# Reading a minibinder interface on a tyrosine–tRNA ligase SYY-like domain

The target was a tyrosine–tRNA ligase SYY-like C-terminal domain-containing protein from an Acidimicrobiales bacterium; the sequence used may be one domain of it.

Target sequence: MELSRRRSFSADALDADDSLVDVLAQTGLCSSRGDARRTLAGGGIRINGERVPDGMTALPSGSAVDGRFVLLQKGKRQRHLLIID

The starting design was a helical minibinder of 94 residues: SEEKVEKAKKRFRELAKKYGNPKNREILKIVEKEMEKFVKEVPKQKDKESIRKIIEKHMLEFIEVFEEIVKSDIAAEIFMKMIRIVVEVFIEEQ

Predicted starting complex, target first:
């Protein structure tokens, strides 16, 4: 059984072109950057409850509530709260 | 402060109307219960950073319980929109 976990990230890291791929791997929600790319391509990722479009590898601008909180979901069962420093 | 609590509750009722499908009724009750924790604790805080710590604490607690109790993608969406209301009223308001 895997519980959602918090992870702190800097705002600069979230501006990168592959920021969504990076956070999915670093949080452990995806096992690797490759897993993250495959999961995104399969439509298996949601941000704040909303499905991420195919081809997106960067965290959408404005996703962070209060500039701090992003809820990431993989599939039906896994969730992770991303906390931005 | 009591005015801000009523403002937050009003905005949540407006949010609930947008998700008024009967299938969401139990989810809305759960999220409203979580919002009530914020409206009780947040007005007692001295500064915005203390408010942010309370938000973080309750979000983490809810997410841990969320997968056991509510396994709905719409629940995550409603919860995050409720968090946005709390932030707007208690952190961003002048």
């Amino acid at each position: 059984m895997e519980l959602s976990r918090r992870r702190s990230f800097s705002a600069d890291a979230l501006d990168a072109d592959d920021s969504l791929v990076d956070v999915l791997a670093q949080t452990g929600l995806c096992s690797s950057r490759g897993d993250a790319r495959r999961t995104l391509a399969g439509g298996g990722i949601r941000i704040n409850g909303e499905r991420v479009p195919d081809g997106m590898t960067a965290l959408p601008s404005g996703s962070a509530v209060d500039g701090r909180f992003v809820l990431l979901q993989k599939g039906k069962r896994q969730r992770h709260l991303l906390i931005i420093d | 402060s009591e005015e801000k609590v009523e403002k937050a509750k009003k905005r949540f009722r407006e949010l609930a109307k947008k998700y008024g499908n009967p299938k969401n009724r139990e989810i809305l009750k759960i999220v409203e219960k979580e919002m009530e924790k914020f409206v009780k604790e947040v007005p007692k805080q001295k500064d915005k950073e203390s408010i942010r710590k309370i938000i973080e604490k309750h979000m983490l607690e809810f997410i841990e319980v969320f997968e056991e109790i509510v396994k709905s993608d719409i629940a995550a969406e409603i919860f995050m929109k409720m968090i946005r209301i709390v932030v707007e009223v208690f952190i961003e308001e002048q």

The site on the target combined strands bearing hydrophobic F69, L71, L81 and I83 with many arginines, including R5, R6, R46, R68 and R79. Loops supplied N48, V65 and the acidic D66. The binder faced this surface with helix 3, helix 4 and the loop between them.

All structures and changes in binding described here were computed, and none was checked by experiment. Each mutant was built on, and compared with, the running best, initially the starting design.

## 1. I63→M

As a variant of the running best, I63→M was predicted to bind the target equally well. In helix 3, the isoleucine had rested against target S4, L71 and L81. Methionine kept L71 and exchanged the others for packing and a backbone hydrogen bond with target R79, which also paired with binder E67. Gains and losses apparently balanced, and the substitution was not kept.

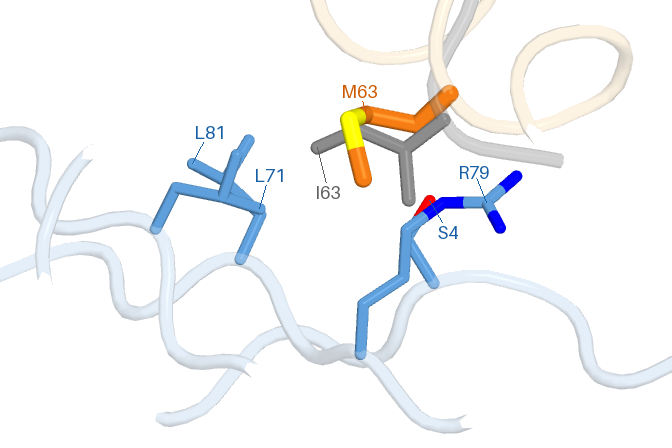
I63→M near target S4, L71, R79 and L81, with the old side chain gray, the new one orange and target residues blue. The close-ups each come from a single predicted structure, whose polar contacts are dashed; the text goes by what most predictions agree on, which may be fewer bonds.

## 2. I63→T

With I63→T, predicted binding held steady. The smaller, polar threonine gave up the isoleucine's packing and only grazed target L71. The contacts did not explain why this cost so little, and the running best stayed.

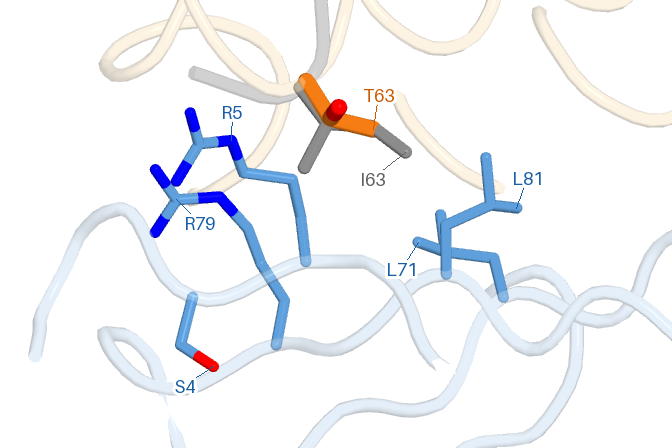
I63→T beside target S4, L71, R79 and L81.

## 3. E67→R

Relative to the running best, E67→R made the modelled interaction neither stronger nor weaker. The loop glutamate had only brushed target E2, S4, R77 and R79. Arginine brought a like charge near target R5, while packing on target R79 passed from binder F66 to I63. The glutamate probably had little to lose, and the reversal was not adopted.

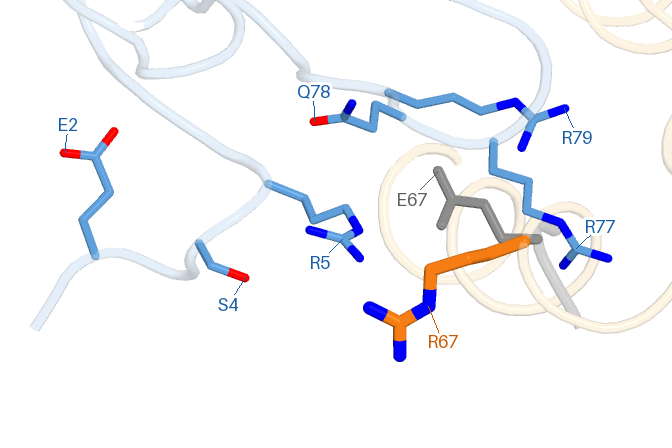
E67→R among target E2, R5, R77 and R79.

## 4. R52→I

The R52→I mutant was predicted to be less able to bind the target. This helix 3 arginine had lain against target D66 and R68, forming a salt bridge with D66. Isoleucine retained only the R68 packing, and binder K48 now sat near that positive residue. Losing the D66 pairing probably outweighed relief from arginine–arginine repulsion, and R52 stayed.

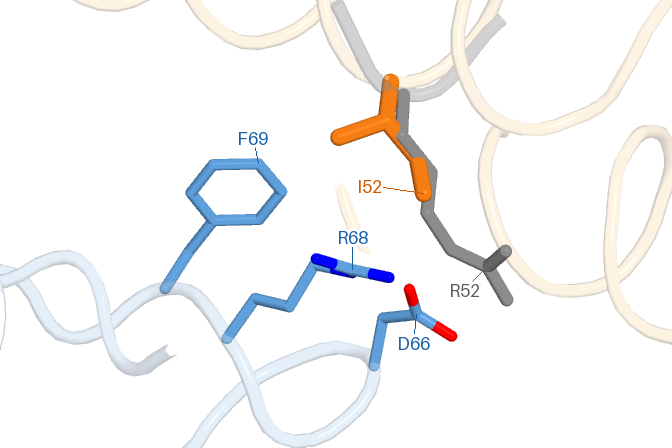
R52→I with target D66, R68 and F69.

## 5. E56→Y

With E56→Y, the binder's computed hold on the target was unchanged. Tyrosine lay against target F69 and I83, just as this helix 3 glutamate had. Binder R84 gained a hydrogen bond to the backbone of target S63, but binder I55 left target F69. The ring found no new partner and was not kept.

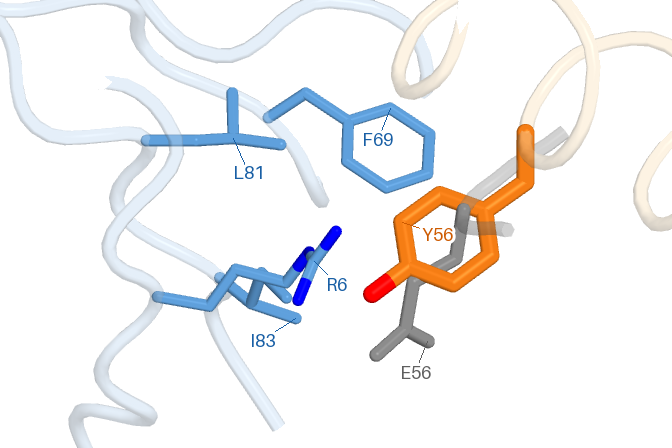
E56→Y near target F69 and I83.

## 6. D73→E + M80→Q

The double mutant D73→E + M80→Q was predicted to be a far weaker binder. In helix 4, D73 had formed salt bridges with target R46 and R79, and M80 had nestled against target N48 and L71. The mutant could not be placed reliably on the target, so its contacts were unknown, and it was discarded. A polar glutamine might suit the leucine surface poorly, but neither substitution was tested alone.

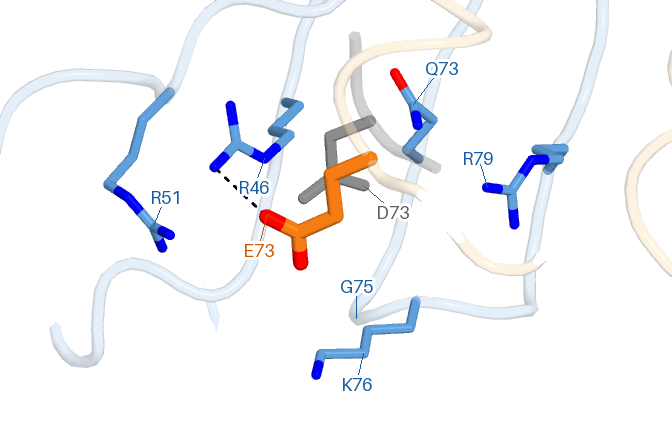
D73→E in the region of target R46 and R79.

## 7. D73→I

With D73→I, binding was expected to stay level. Isoleucine surrendered the salt bridges to target R46 and R79 and leaned on target K76 instead. Binder I63 shifted from target S4 and L81 toward R5 and R79. Either new packing compensated or the bridges were worth little, as is common for exposed ion pairs. The running best stood.

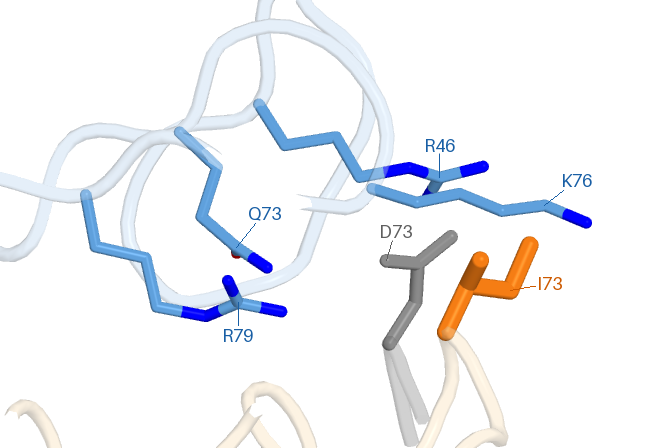
D73→I beside target R46, K76 and R79.

## 8. E49→D + R84→I

Relative to the running best, E49→D + R84→I left the predicted interaction about as strong. In helix 3, the shorter aspartate lost the glutamate's salt bridge to target R68. In helix 4, isoleucine lay against target V65, as the arginine had. A new bridge between binder E67 and target R5 may have offset the loss. Neither substitution was kept.

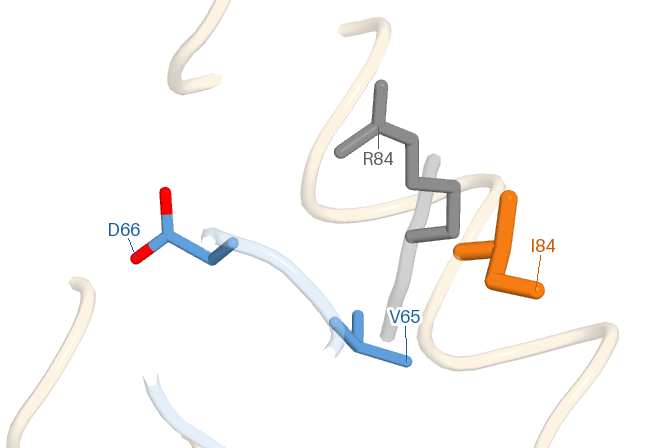
R84→I next to target V65 and D66.

## 9. E49→K

The E49→K mutant was modelled as just as able to bind the target. The salt bridge to target R68 disappeared and lysine found no lasting partner, although binder E56 paired with target R5. Tolerance of a reversed charge suggested that position 49 was peripheral. The running best was retained.

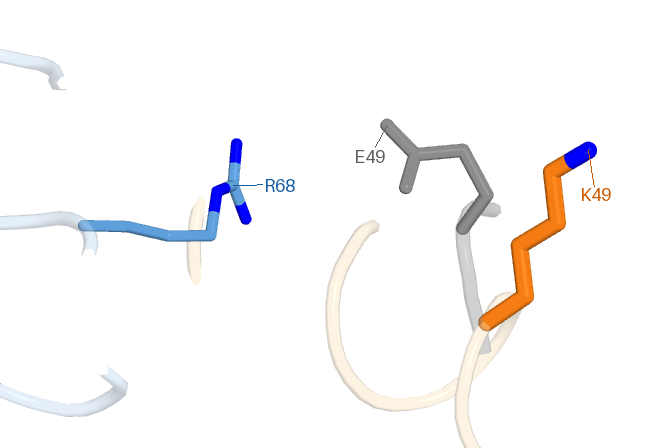
E49→K with target R68.

## 10. M80→F + I91→N

With M80→F + I91→N, the predicted hold on the target loosened. Phenylalanine kept the methionine's contacts with target N48 and L71 and added V65. Further along helix 4, asparagine only skimmed target D66, like the isoleucine before it. Meanwhile, binder E56 and L60 lost their packing on target I83 and L81, respectively. The rigid ring may have displaced helix 3, but the two effects could not be separated, and the pair was dropped.

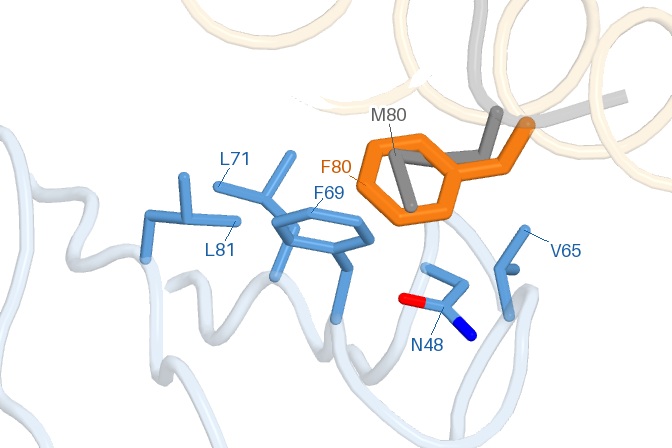
M80→F among target N48, V65 and L71.

## 11. S72→D + D73→T

As a variant of the running best, S72→D + D73→T was computed to be equally effective. The loop serine had just reached target R79, and aspartate made no stable contact despite its complementary charge. Threonine still lay against target R46 but formed no salt bridges. Charge at position 73 again looked dispensable, and neither substitution was carried forward.

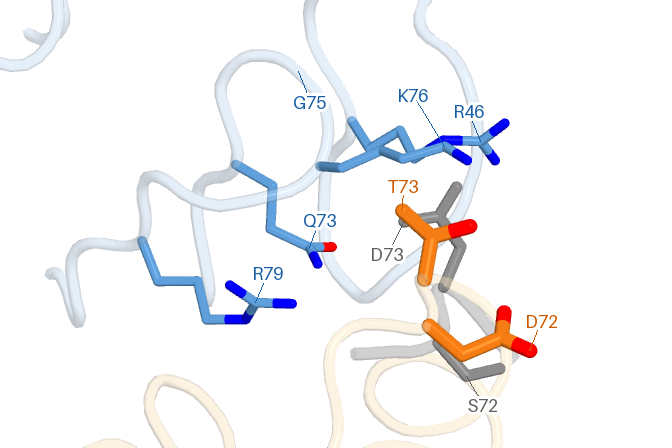
S72→D + D73→T near target R46, K76 and R79.

## 12. E49→T

With E49→T, modelled binding remained much the same. Threonine lost the bridge to target R68 and made no persistent contact. Like aspartate and lysine, it suggested that this ion pair contributed little. The running best did not change.

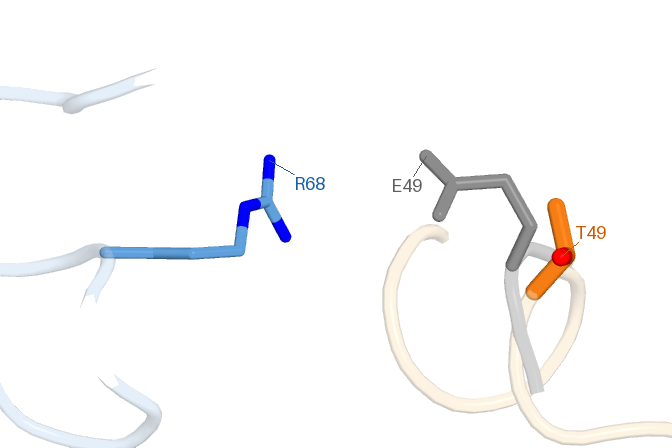
E49→T with target R68.

## 13. V87→E

Relative to the running best, V87→E made the predicted interaction weaker. The helix 4 valine had sat against target D66. Glutamate touched V65 and D66 and hydrogen-bonded to the D66 backbone, but binder M59 and L60 came away from target L81. Placing an acid beside an acid may have disturbed the hydrophobic packing, which a new bridge from binder K81 to target E50 did not make up for. The mutant was set aside.

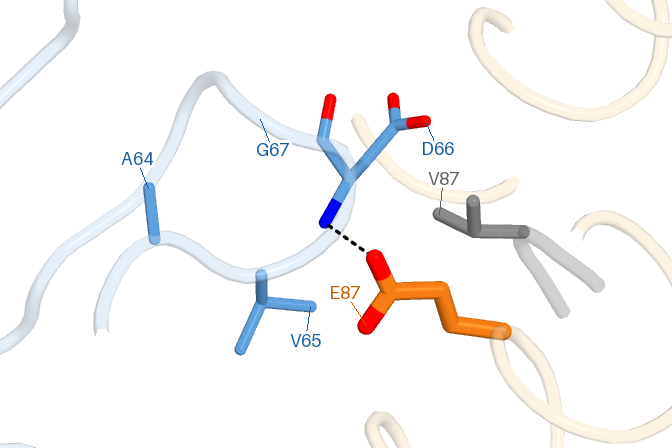
V87→E beside target V65 and D66.

## 14. F66→Y

The F66→Y mutant was expected to bind the target just as well. Either ring at this loop position lay against target R79, a common arrangement for aromatics and arginine. The added hydroxyl gained no hydrogen bond to the target, and phenylalanine stayed.

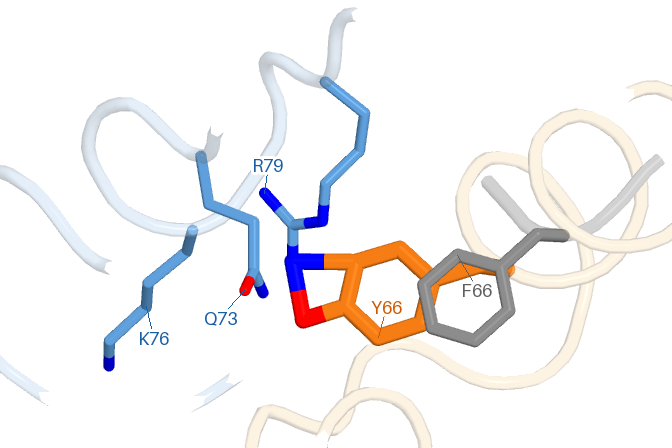
F66→Y near target Q73, K76 and R79.

## 15. D73→R

With D73→R, the modelled grip on the target was unchanged. Arginine still packed against target R46, but replaced the aspartate's salt bridges with like-charge approaches to target R46 and R51. Solvent may have screened the repulsion, consistent with the tolerance of isoleucine and threonine here. The substitution was not retained.

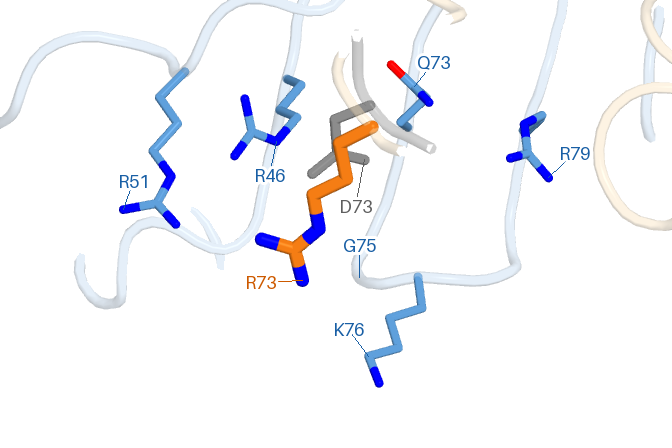
D73→R facing target R46, R51 and R79.

## 16. L60→V

As a variant of the running best, L60→V was predicted to be a comparable binder. The helix 3 leucine had packed against target R6 and L81, whereas the shorter valine scarcely reached L81. The contacts offered no clear reason for this tolerance, and leucine remained.

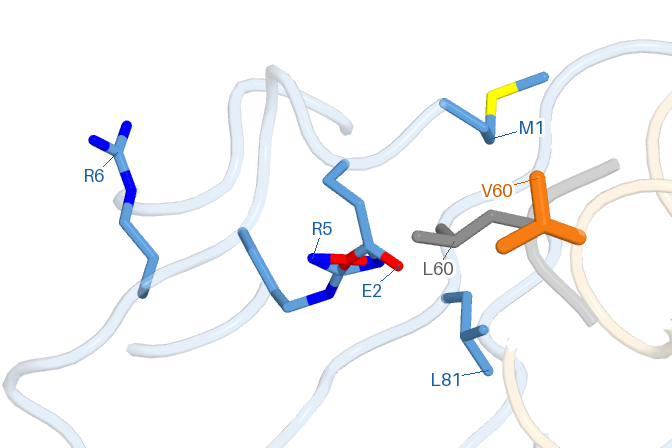
L60→V near target R5, R6 and L81.

## 17. E67→D + V87→A

With E67→D + V87→A, predicted binding improved. In the loop, aspartate turned the glutamate's glancing contacts into a salt bridge with target R79. In helix 4, alanine only brushed target V65 and D66, and binder I91 now packed on D66 in the valine's stead. Binder E56 and I63 also gained packing on target R6 and R79, respectively.

A shorter acid may have positioned its charge better, and a smaller residue may have let helix 4 settle, but neither was isolated. This mutant became the running best.

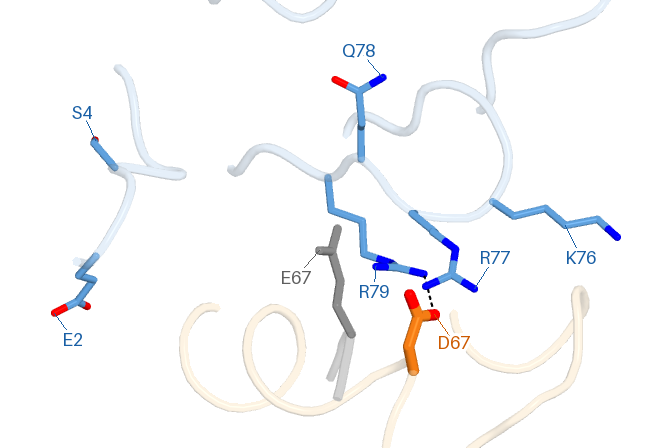
E67→D among target E2, R77 and R79.

## 18. E64→P + I91→V

Relative to the new running best, E64→P + I91→V weakened the computed interaction. The helix 3 glutamate had lightly touched target R5, whereas proline packed on target L3. Valine largely lost the isoleucine's contact with target D66. Proline, which lacks a backbone NH, could have distorted the helix, or the lost packing could have been responsible. Both substitutions were dropped.

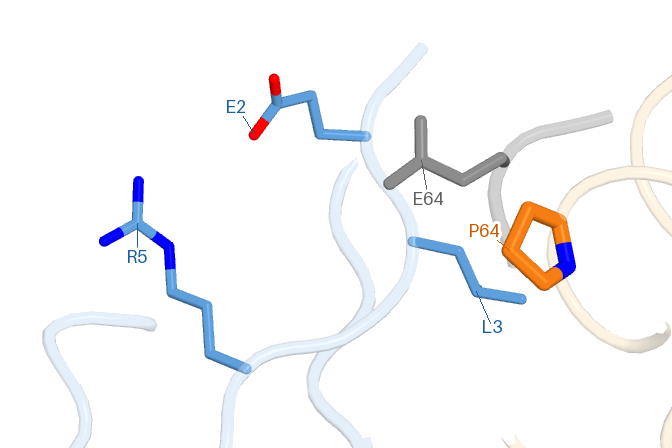
E64→P near target E2, L3 and R5.

## 19. K71→L

The K71→L mutant was predicted to be better able to bind the target. The binder's loop lysine had made no lasting contact. With leucine there, the backbone hydrogen-bonded to target R79, while binder E77 stopped packing on target G49 and E50. Since the new bond used the main chain, the side chain's role was probably indirect: removing a positive charge may have eased the loop's approach to R79. This mutant became the running best.

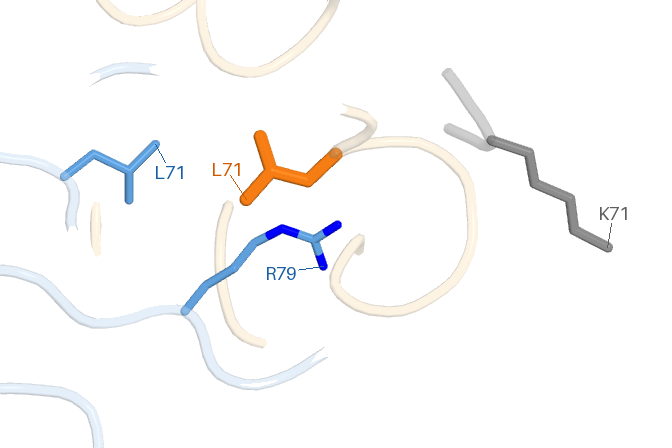
K71→L with target L71 and R79, the old binder laid onto the new pose.

## The final design and what the target favored

The overall best carried E67→D + K71→L + V87→A. It was predicted to bind far better than the starting design, with a confidently modelled interface.

Final sequence: SEEKVEKAKKRFRELAKKYGNPKNREILKIVEKEMEKFVKEVPKQKDKESIRKIIEKHMLEFIEVFDEIVLSDIAAEIFMKMIRIVAEVFIEEQ

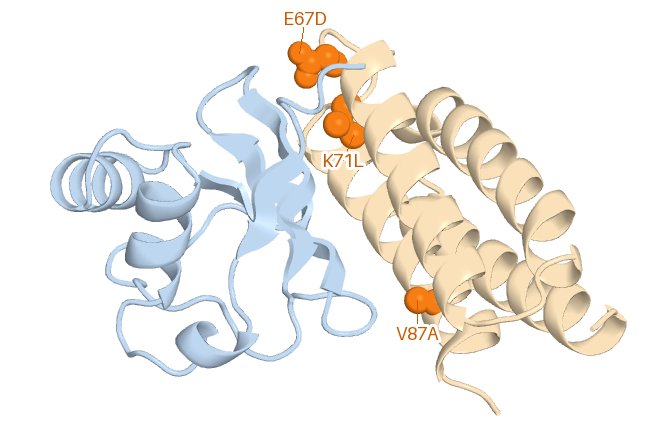
The whole final complex, with the target pale blue, the binder pale orange and side chains that differ from the start as orange spheres.

The modelled interface centered on target F69, L71 and L81, covered by hydrophobic binder residues I55, M59, L60, I63 and M80. Positions 60 and 63 accepted smaller side chains. Both mutants that replaced M80 had weaker predicted binding, so methionine was the cautious choice, although each carried a second substitution.

Beside target R79, the predictions favored a loop with a short acid at position 67, which finally bridged both R5 and R79, and leucine over lysine at 71. Around target D66, they favored arginine at binder position 52, a small nonpolar residue at 87 and, less certainly, isoleucine at 91. The evidence for D67 and A87 applied to them as a pair.

The predictions argued against removing the R52 salt bridge, placing glutamate at 87 and, tentatively, putting proline in helix 3. Binder positions 49 and 73 tolerated even charge reversal, so the target's many arginines did not all need an acidic partner. The predictions favored preserving the hydrophobic center while matching charge and size near target R79 and D66.